# Replacements in a minibinder against thioredoxin

Target, thioredoxin: MAEVIHATKNDFDKLLADNAVVLVDFWATWCGPCRMVAPIMEQLAVKYAGRAVIAKVDVDEQNELAERFSVMSIPTVIVFKNGTAAAKSVGSRSFDNYCDMLDGALA

Starting binder: SLAEFLKSMPGKFAFVLGVKRALERLPRGEKREFVRRVARELRKVEPEFAEDIEKAFERKLAREEAEAAAQ

Predicted starting complex, target first:
């Protein structure tokens, strides 16, 4: 079964190295709109199983990662292609919008 | 205004960073009361955010206390 990966500073680089396309959702427990994005991430994990990895980073627990990618608002979603940021979205978006970002990276 | 600032997510993000910094400077025994005081003031302008903040920081403090007790 496909599932959303909870990435940490210790495994993040390996995650990007091992997977050509990774979508990362930067979130926090106090973020209301992040709660609306969470079920969308579960849907994306199922839809893109075997083609892309869907991950979440808790910015309160992974301060270094949030700083590294200059995350200044949440939710922020970044799609990485071959280890490089290829698309970025700030604020909650629709399932279709995130699919468009992933499809662009997969093309 | 402060109320308008706290309605935006960038404002909330910055606010949370400020609370974290303040907590780092406080003695352990004063941190819970500080969190409760912050939440009380936030309820006046952003009640849902206030609840979220209180829950998040209470969990954080409980985890830190458990880790300290395990030393």

All structures and outcomes here are computed predictions, not laboratory measurements.

## 1. F49I/D52N

F49I/D52N is predicted to weaken binding sharply relative to the parent, here the starting binder. In the parent, Phe49 and Asp52 on helix 4 lie against target Trp30, and Asp52 forms a salt bridge with target Arg35. Isoleucine gives up the aromatic ring and asparagine the charge. Either could matter, but the mutant has no reliable bound structure to inspect.

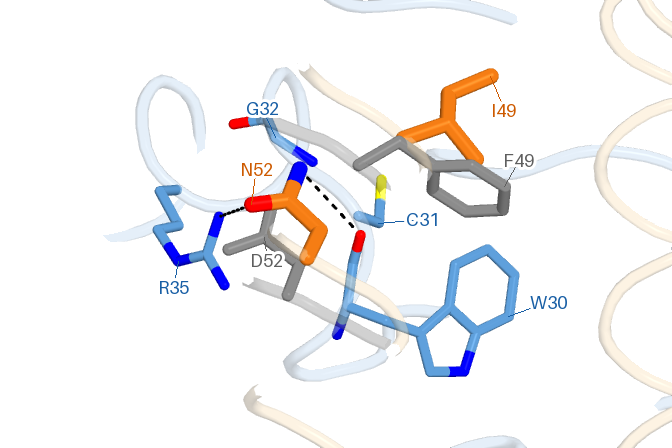
F49I/D52N near target Trp30 and Arg35, with old side chains gray, new ones orange and target residues blue. Throughout, dashed lines are the polar contacts of just the one model drawn; the text counts only contacts that most of the models share.

## 2. E48W/R59H

Predicted binding is greatly reduced by E48W/R59H. On the parent's helix 4, Glu48 pairs with target Arg35, while Arg59 only grazes target Thr29. Trading a complementary charge for a bulky indole is a plausible cause, although the mutant cannot be placed with confidence.

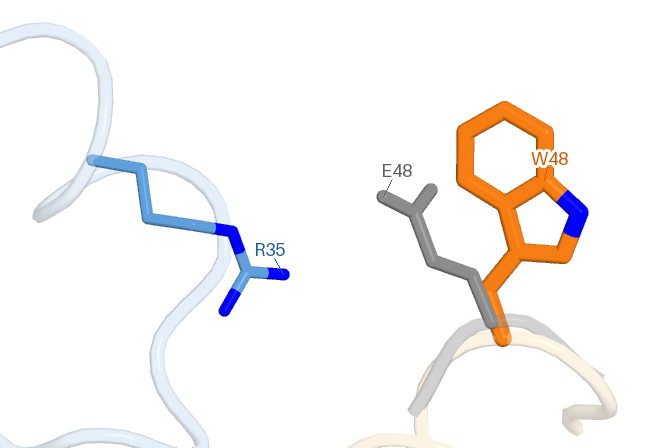
E48W beside target Arg35.

## 3. K12L/F13A

K12L/F13A brings a large predicted loss and leaves the binding geometry uncertain. On binder helix 2, Lys12 merely brushes target Trp30, whereas Phe13 nestles among target Trp30, Val71, Met72, Ser73 and Ile74. Alanine cannot fill that largely hydrophobic space, which makes F13A the likelier culprit.

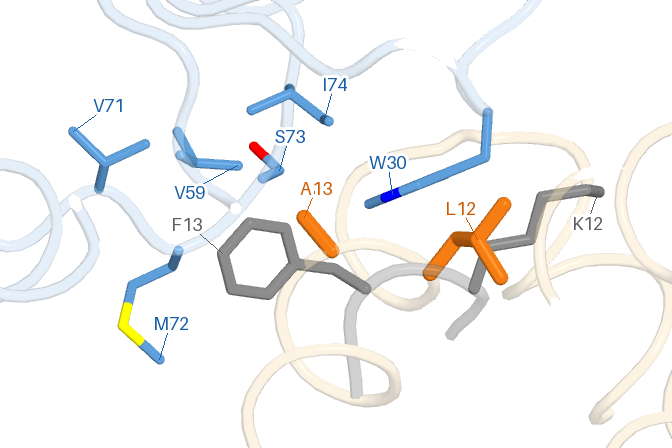
K12L/F13A with target Trp30, Val59 and Val71 through Ile74.

## 4. F49D/I53F

F49D/I53F comes out behind in the prediction. The parent's Phe49 and Ile53 both rest on target Trp30, and the mutant has no dependable placement. Aspartate would put a charge against a nonpolar surface, and the larger ring at binder position 53 might crowd it.

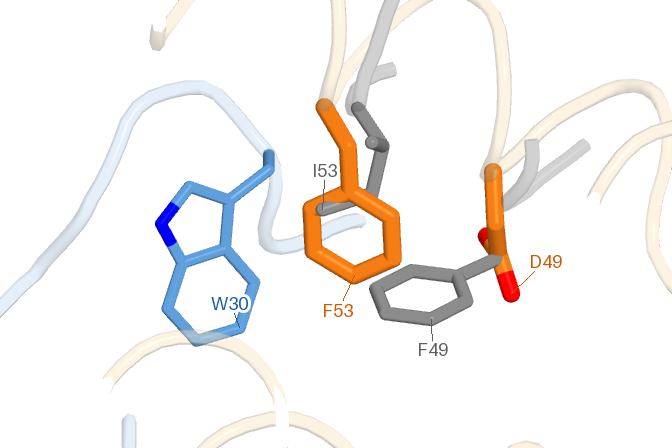
F49D/I53F around target Trp30.

## 5. K20F/D52W/R63W

The predicted effect of K20F/D52W/R63W is strongly negative. Binder Lys20, Asp52 and Arg63 form salt bridges with target Asp60, Arg35 and Glu61, respectively. Large neutral rings cannot reproduce these pairings, which may be why no convincing complex emerges.

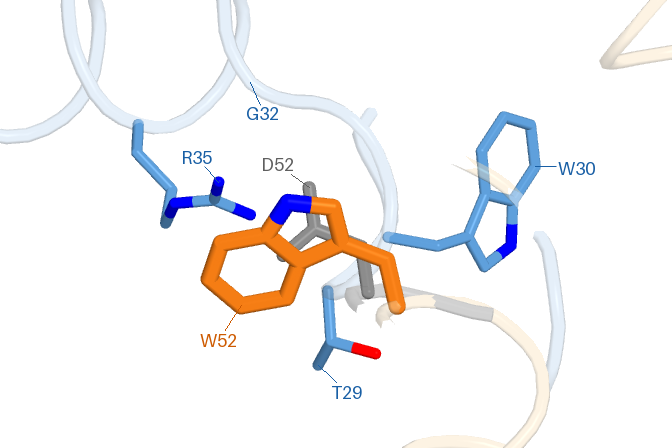
D52W near target Thr29, Trp30, Gly32 and Arg35.

## 6. L17Q/A56F

L17Q/A56F gives a large predicted gain, and this mutant becomes the parent. On binder helix 4, Ala56 hardly reaches target Thr29 and Trp30, but Phe56 settles against target Trp30 and Asp60. The ring probably covers surface that a methyl group leaves open. Binder position 17 makes no lasting target contact as leucine or glutamine, though an indirect contribution remains possible.

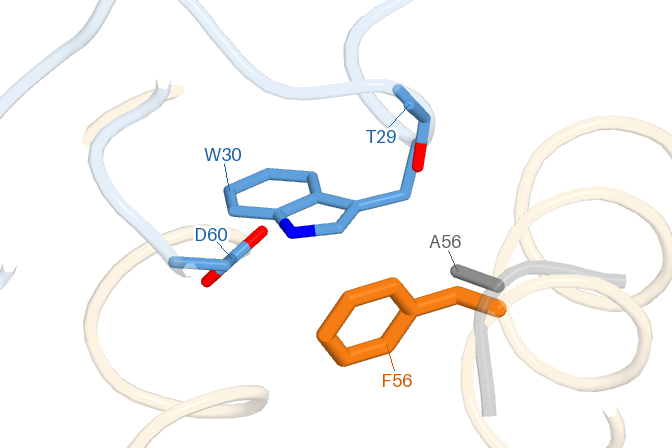
A56F with target Thr29, Trp30 and Asp60.

## 7. F49L/I53V

F49L/I53V falls far behind the new parent in the prediction. Both binder side chains stay hydrophobic, yet they now only skim target Trp30. Binder Met9 also loses contact with target Cys31, while binder Lys20 gains a hydrogen bond to target Asn63. The smaller side chains apparently lack the reach to hold the indole.

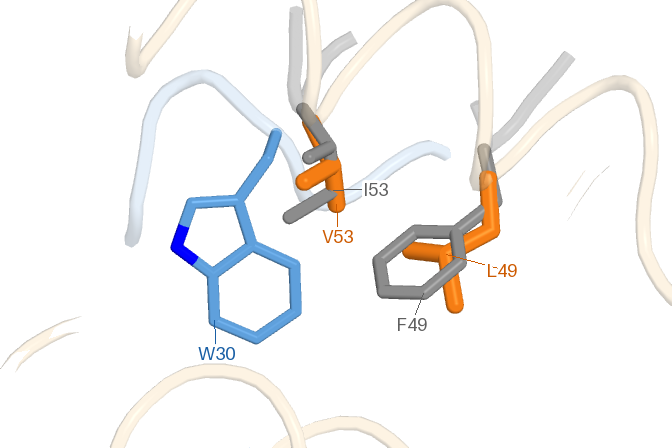
F49L/I53V beside target Trp30.

## 8. M9Q/K12R/D52E

With M9Q/K12R/D52E, predicted binding is much reduced. Met9 on binder helix 2 touches target Trp30, Cys31, Pro33 and Ile74, of which glutamine keeps only Pro33. Binder Arg12 remains marginal, and Glu52 preserves the contacts with target Trp30 and Arg35. Lost methionine packing is the visible difference, but any of the replacements could be responsible.

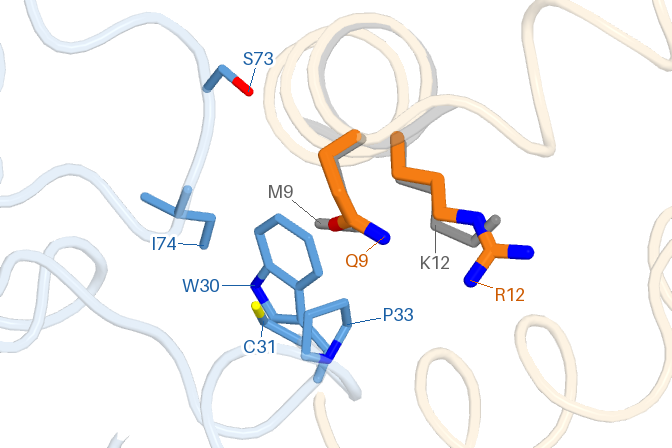
M9Q/K12R near target Trp30, Cys31, Pro33 and Ile74.

## 9. M9E/P10A/E58K

M9E/P10A/E58K is predicted to strengthen binding, and all three replacements carry forward. Binder Pro10 leans on target Ser73, whereas Ala10 makes a backbone hydrogen bond to it. Alanine has the backbone NH that proline lacks, which may explain the gain. Binder position 58 stays off the target.

Binder Glu9 retains only target Pro33, just as Gln9 does in mutant 8, so losing methionine's wider contacts need not mean a net loss.

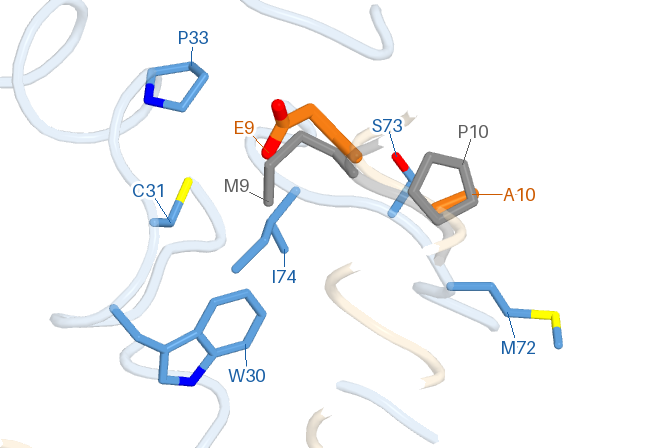
M9E/P10A with target Trp30, Pro33, Ser73 and Ile74.

## 10. K7S/R40K

Predicted binding is essentially unchanged by K7S/R40K, so the parent stays. These positions, on binder helices 1 and 3, have no persistent target contact before or after.

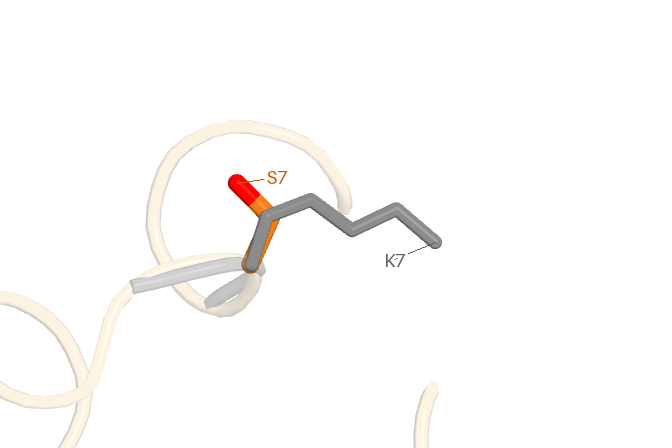
K7S, with no target residue near enough to show.

## 11. E33A/R63K

E33A/R63K comes out about level in the prediction and is not kept. Binder position 33 is off the interface, but Lys63 loses the salt bridge that Arg63 makes with target Glu61. That bridge therefore seems dispensable, at least while the positive charge remains.

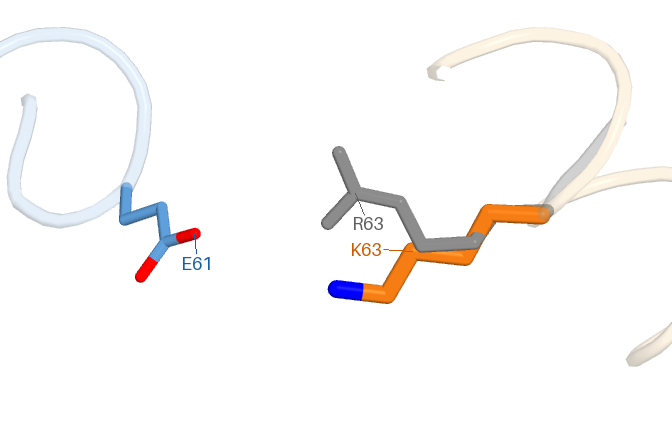
R63K beside target Glu61.

## 12. K7S/R28L/K31R

The predicted effect of K7S/R28L/K31R is roughly neutral, leaving the parent in place. Neither the old nor the new side chains, on binder helices 1 and 3, steadily engage thioredoxin.

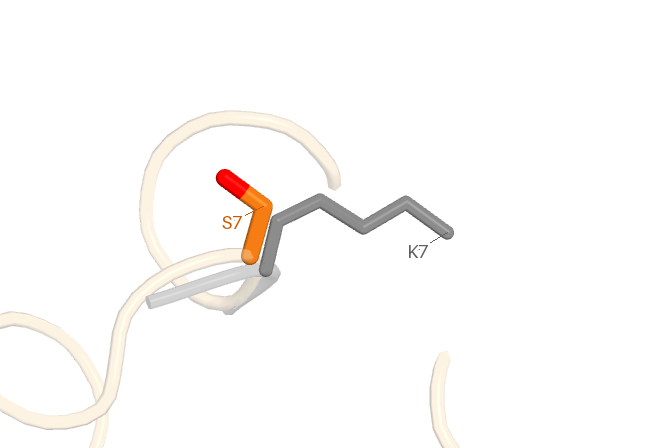
K7S, without any target residue in drawing range.

## 13. R59K/K60R

R59K/K60R makes little difference to predicted binding and is set aside. On binder helix 4, position 59 loses a glancing contact with target Thr29, while position 60 picks one up with target Asp60. Both replacements conserve charge, and such faint contacts probably count for little.

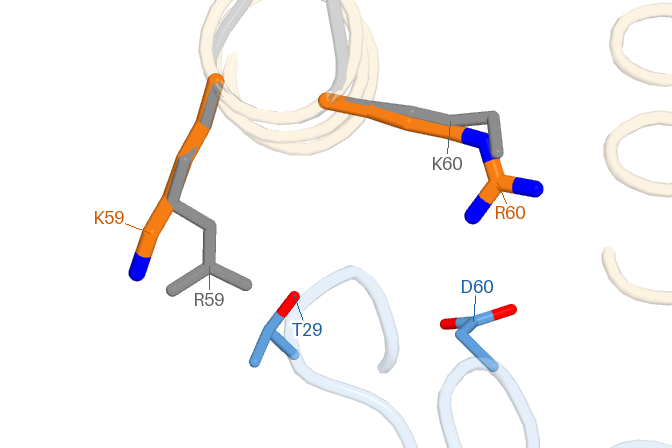
R59K/K60R near target Thr29 and Asp60.

## 14. R36K/A39V/K55P

R36K/A39V/K55P yields no clear predicted gain or loss, and the parent is retained. None of these binder positions holds a target contact in either version. Proline often disrupts helices, so its apparent tolerance in helix 4 should not be generalized.

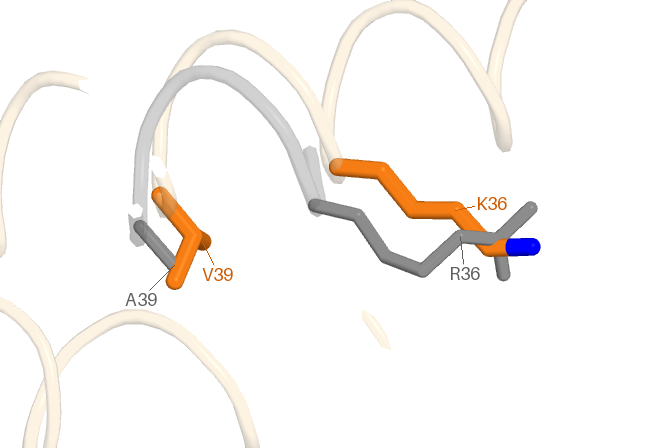
R36K/A39V, with no target residue close enough to appear.

## 15. E9Q/L23S/R63E

E9Q/L23S/R63E is predicted to weaken binding greatly. Binder Gln9 keeps target Pro33 and adds a hydrogen bond to the backbone of target Ile74, and binder Ile53 gains packing against target Trp30. The bridge to target Glu61 disappears, but mutant 11 tolerates that, so contacts alone do not explain the result. Binder Glu63 may repel target Glu61, or Ser23, off the interface like the leucine it replaces, may loosen the binder's fold.

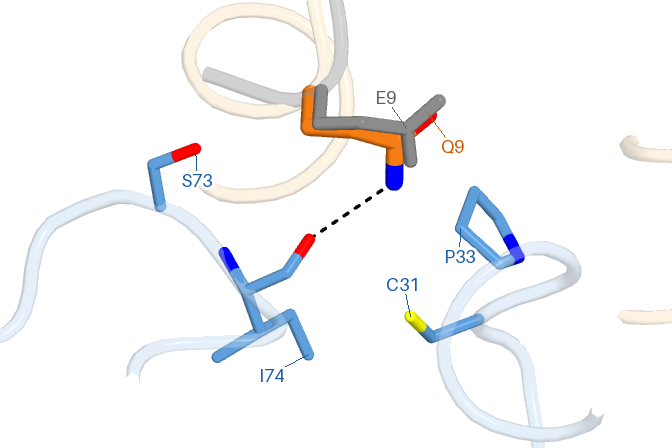
E9Q with target Cys31, Pro33, Ser73 and Ile74.

## 16. K12M/F13N/F56Y

K12M/F13N/F56Y produces a large predicted loss, with no trustworthy bound arrangement. The parent's Lys12 is peripheral, but Phe13 spans target Trp30 and the Val71 to Ile74 loop, a site poorly suited to small, polar asparagine. Tyrosine also adds a hydroxyl where binder Phe56 meets target Trp30 and Asp60. As in mutant 3, losing Phe13 is the leading suspect, though it is never tested alone.

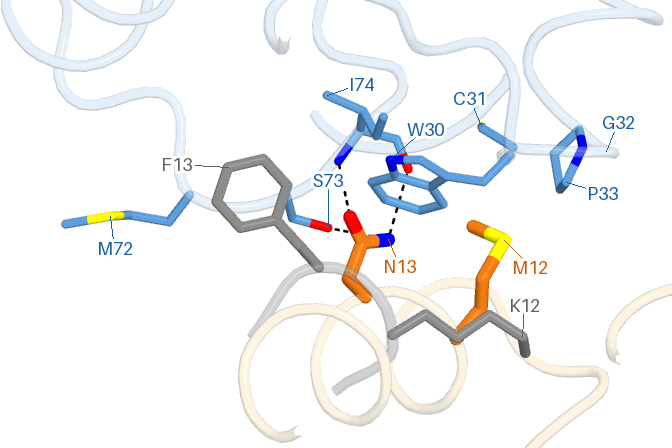
K12M/F13N near target Trp30, Pro33, Met72 and Ile74.

## The resulting design

The best design overall is mutant 9, which carries M9E/P10A/L17Q/A56F/E58K and comes out far ahead of the starting binder in the prediction. Its interface is modelled with confidence.

Final sequence: SLAEFLKSEAGKFAFVQGVKRALERLPRGEKREFVRRVARELRKVEPEFAEDIEKFFKRKLAREEAEAAAQ

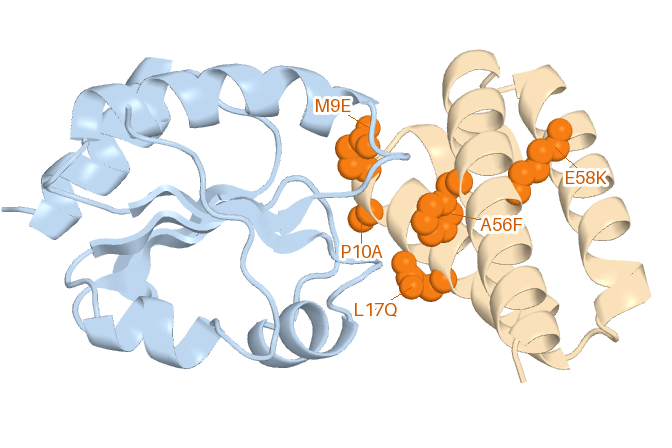
The final complex, with thioredoxin pale blue, the binder pale orange and side chains that differ from the start as orange spheres.

## What thioredoxin wants from a binder

The predictions favor hydrophobic, mostly aromatic packing around target Trp30, supplied by binder Phe13, Val16, Phe49 and Phe56, with Phe13 also covering target Val71 through Ile74. Alongside, they favor a design in which binder Ala10 hydrogen bonds through its backbone to target Ser73 and Glu9 rests on target Pro33.

Complementary charges complete the preferred interface: binder Lys20 against target Asp60, and binder Asp52 against target Arg35. Binder position 63 accepts arginine or lysine, and the replacements tried on helices 1 and 3 have little predicted effect.

The predictions argue against small or polar residues at binder positions 13 and 49, shrinking 49 and 53 together, swapping salt-bridging residues for bulky rings, and possibly placing an acid near target Glu61. Every mutant combines replacements, so each of these preferences remains an inference.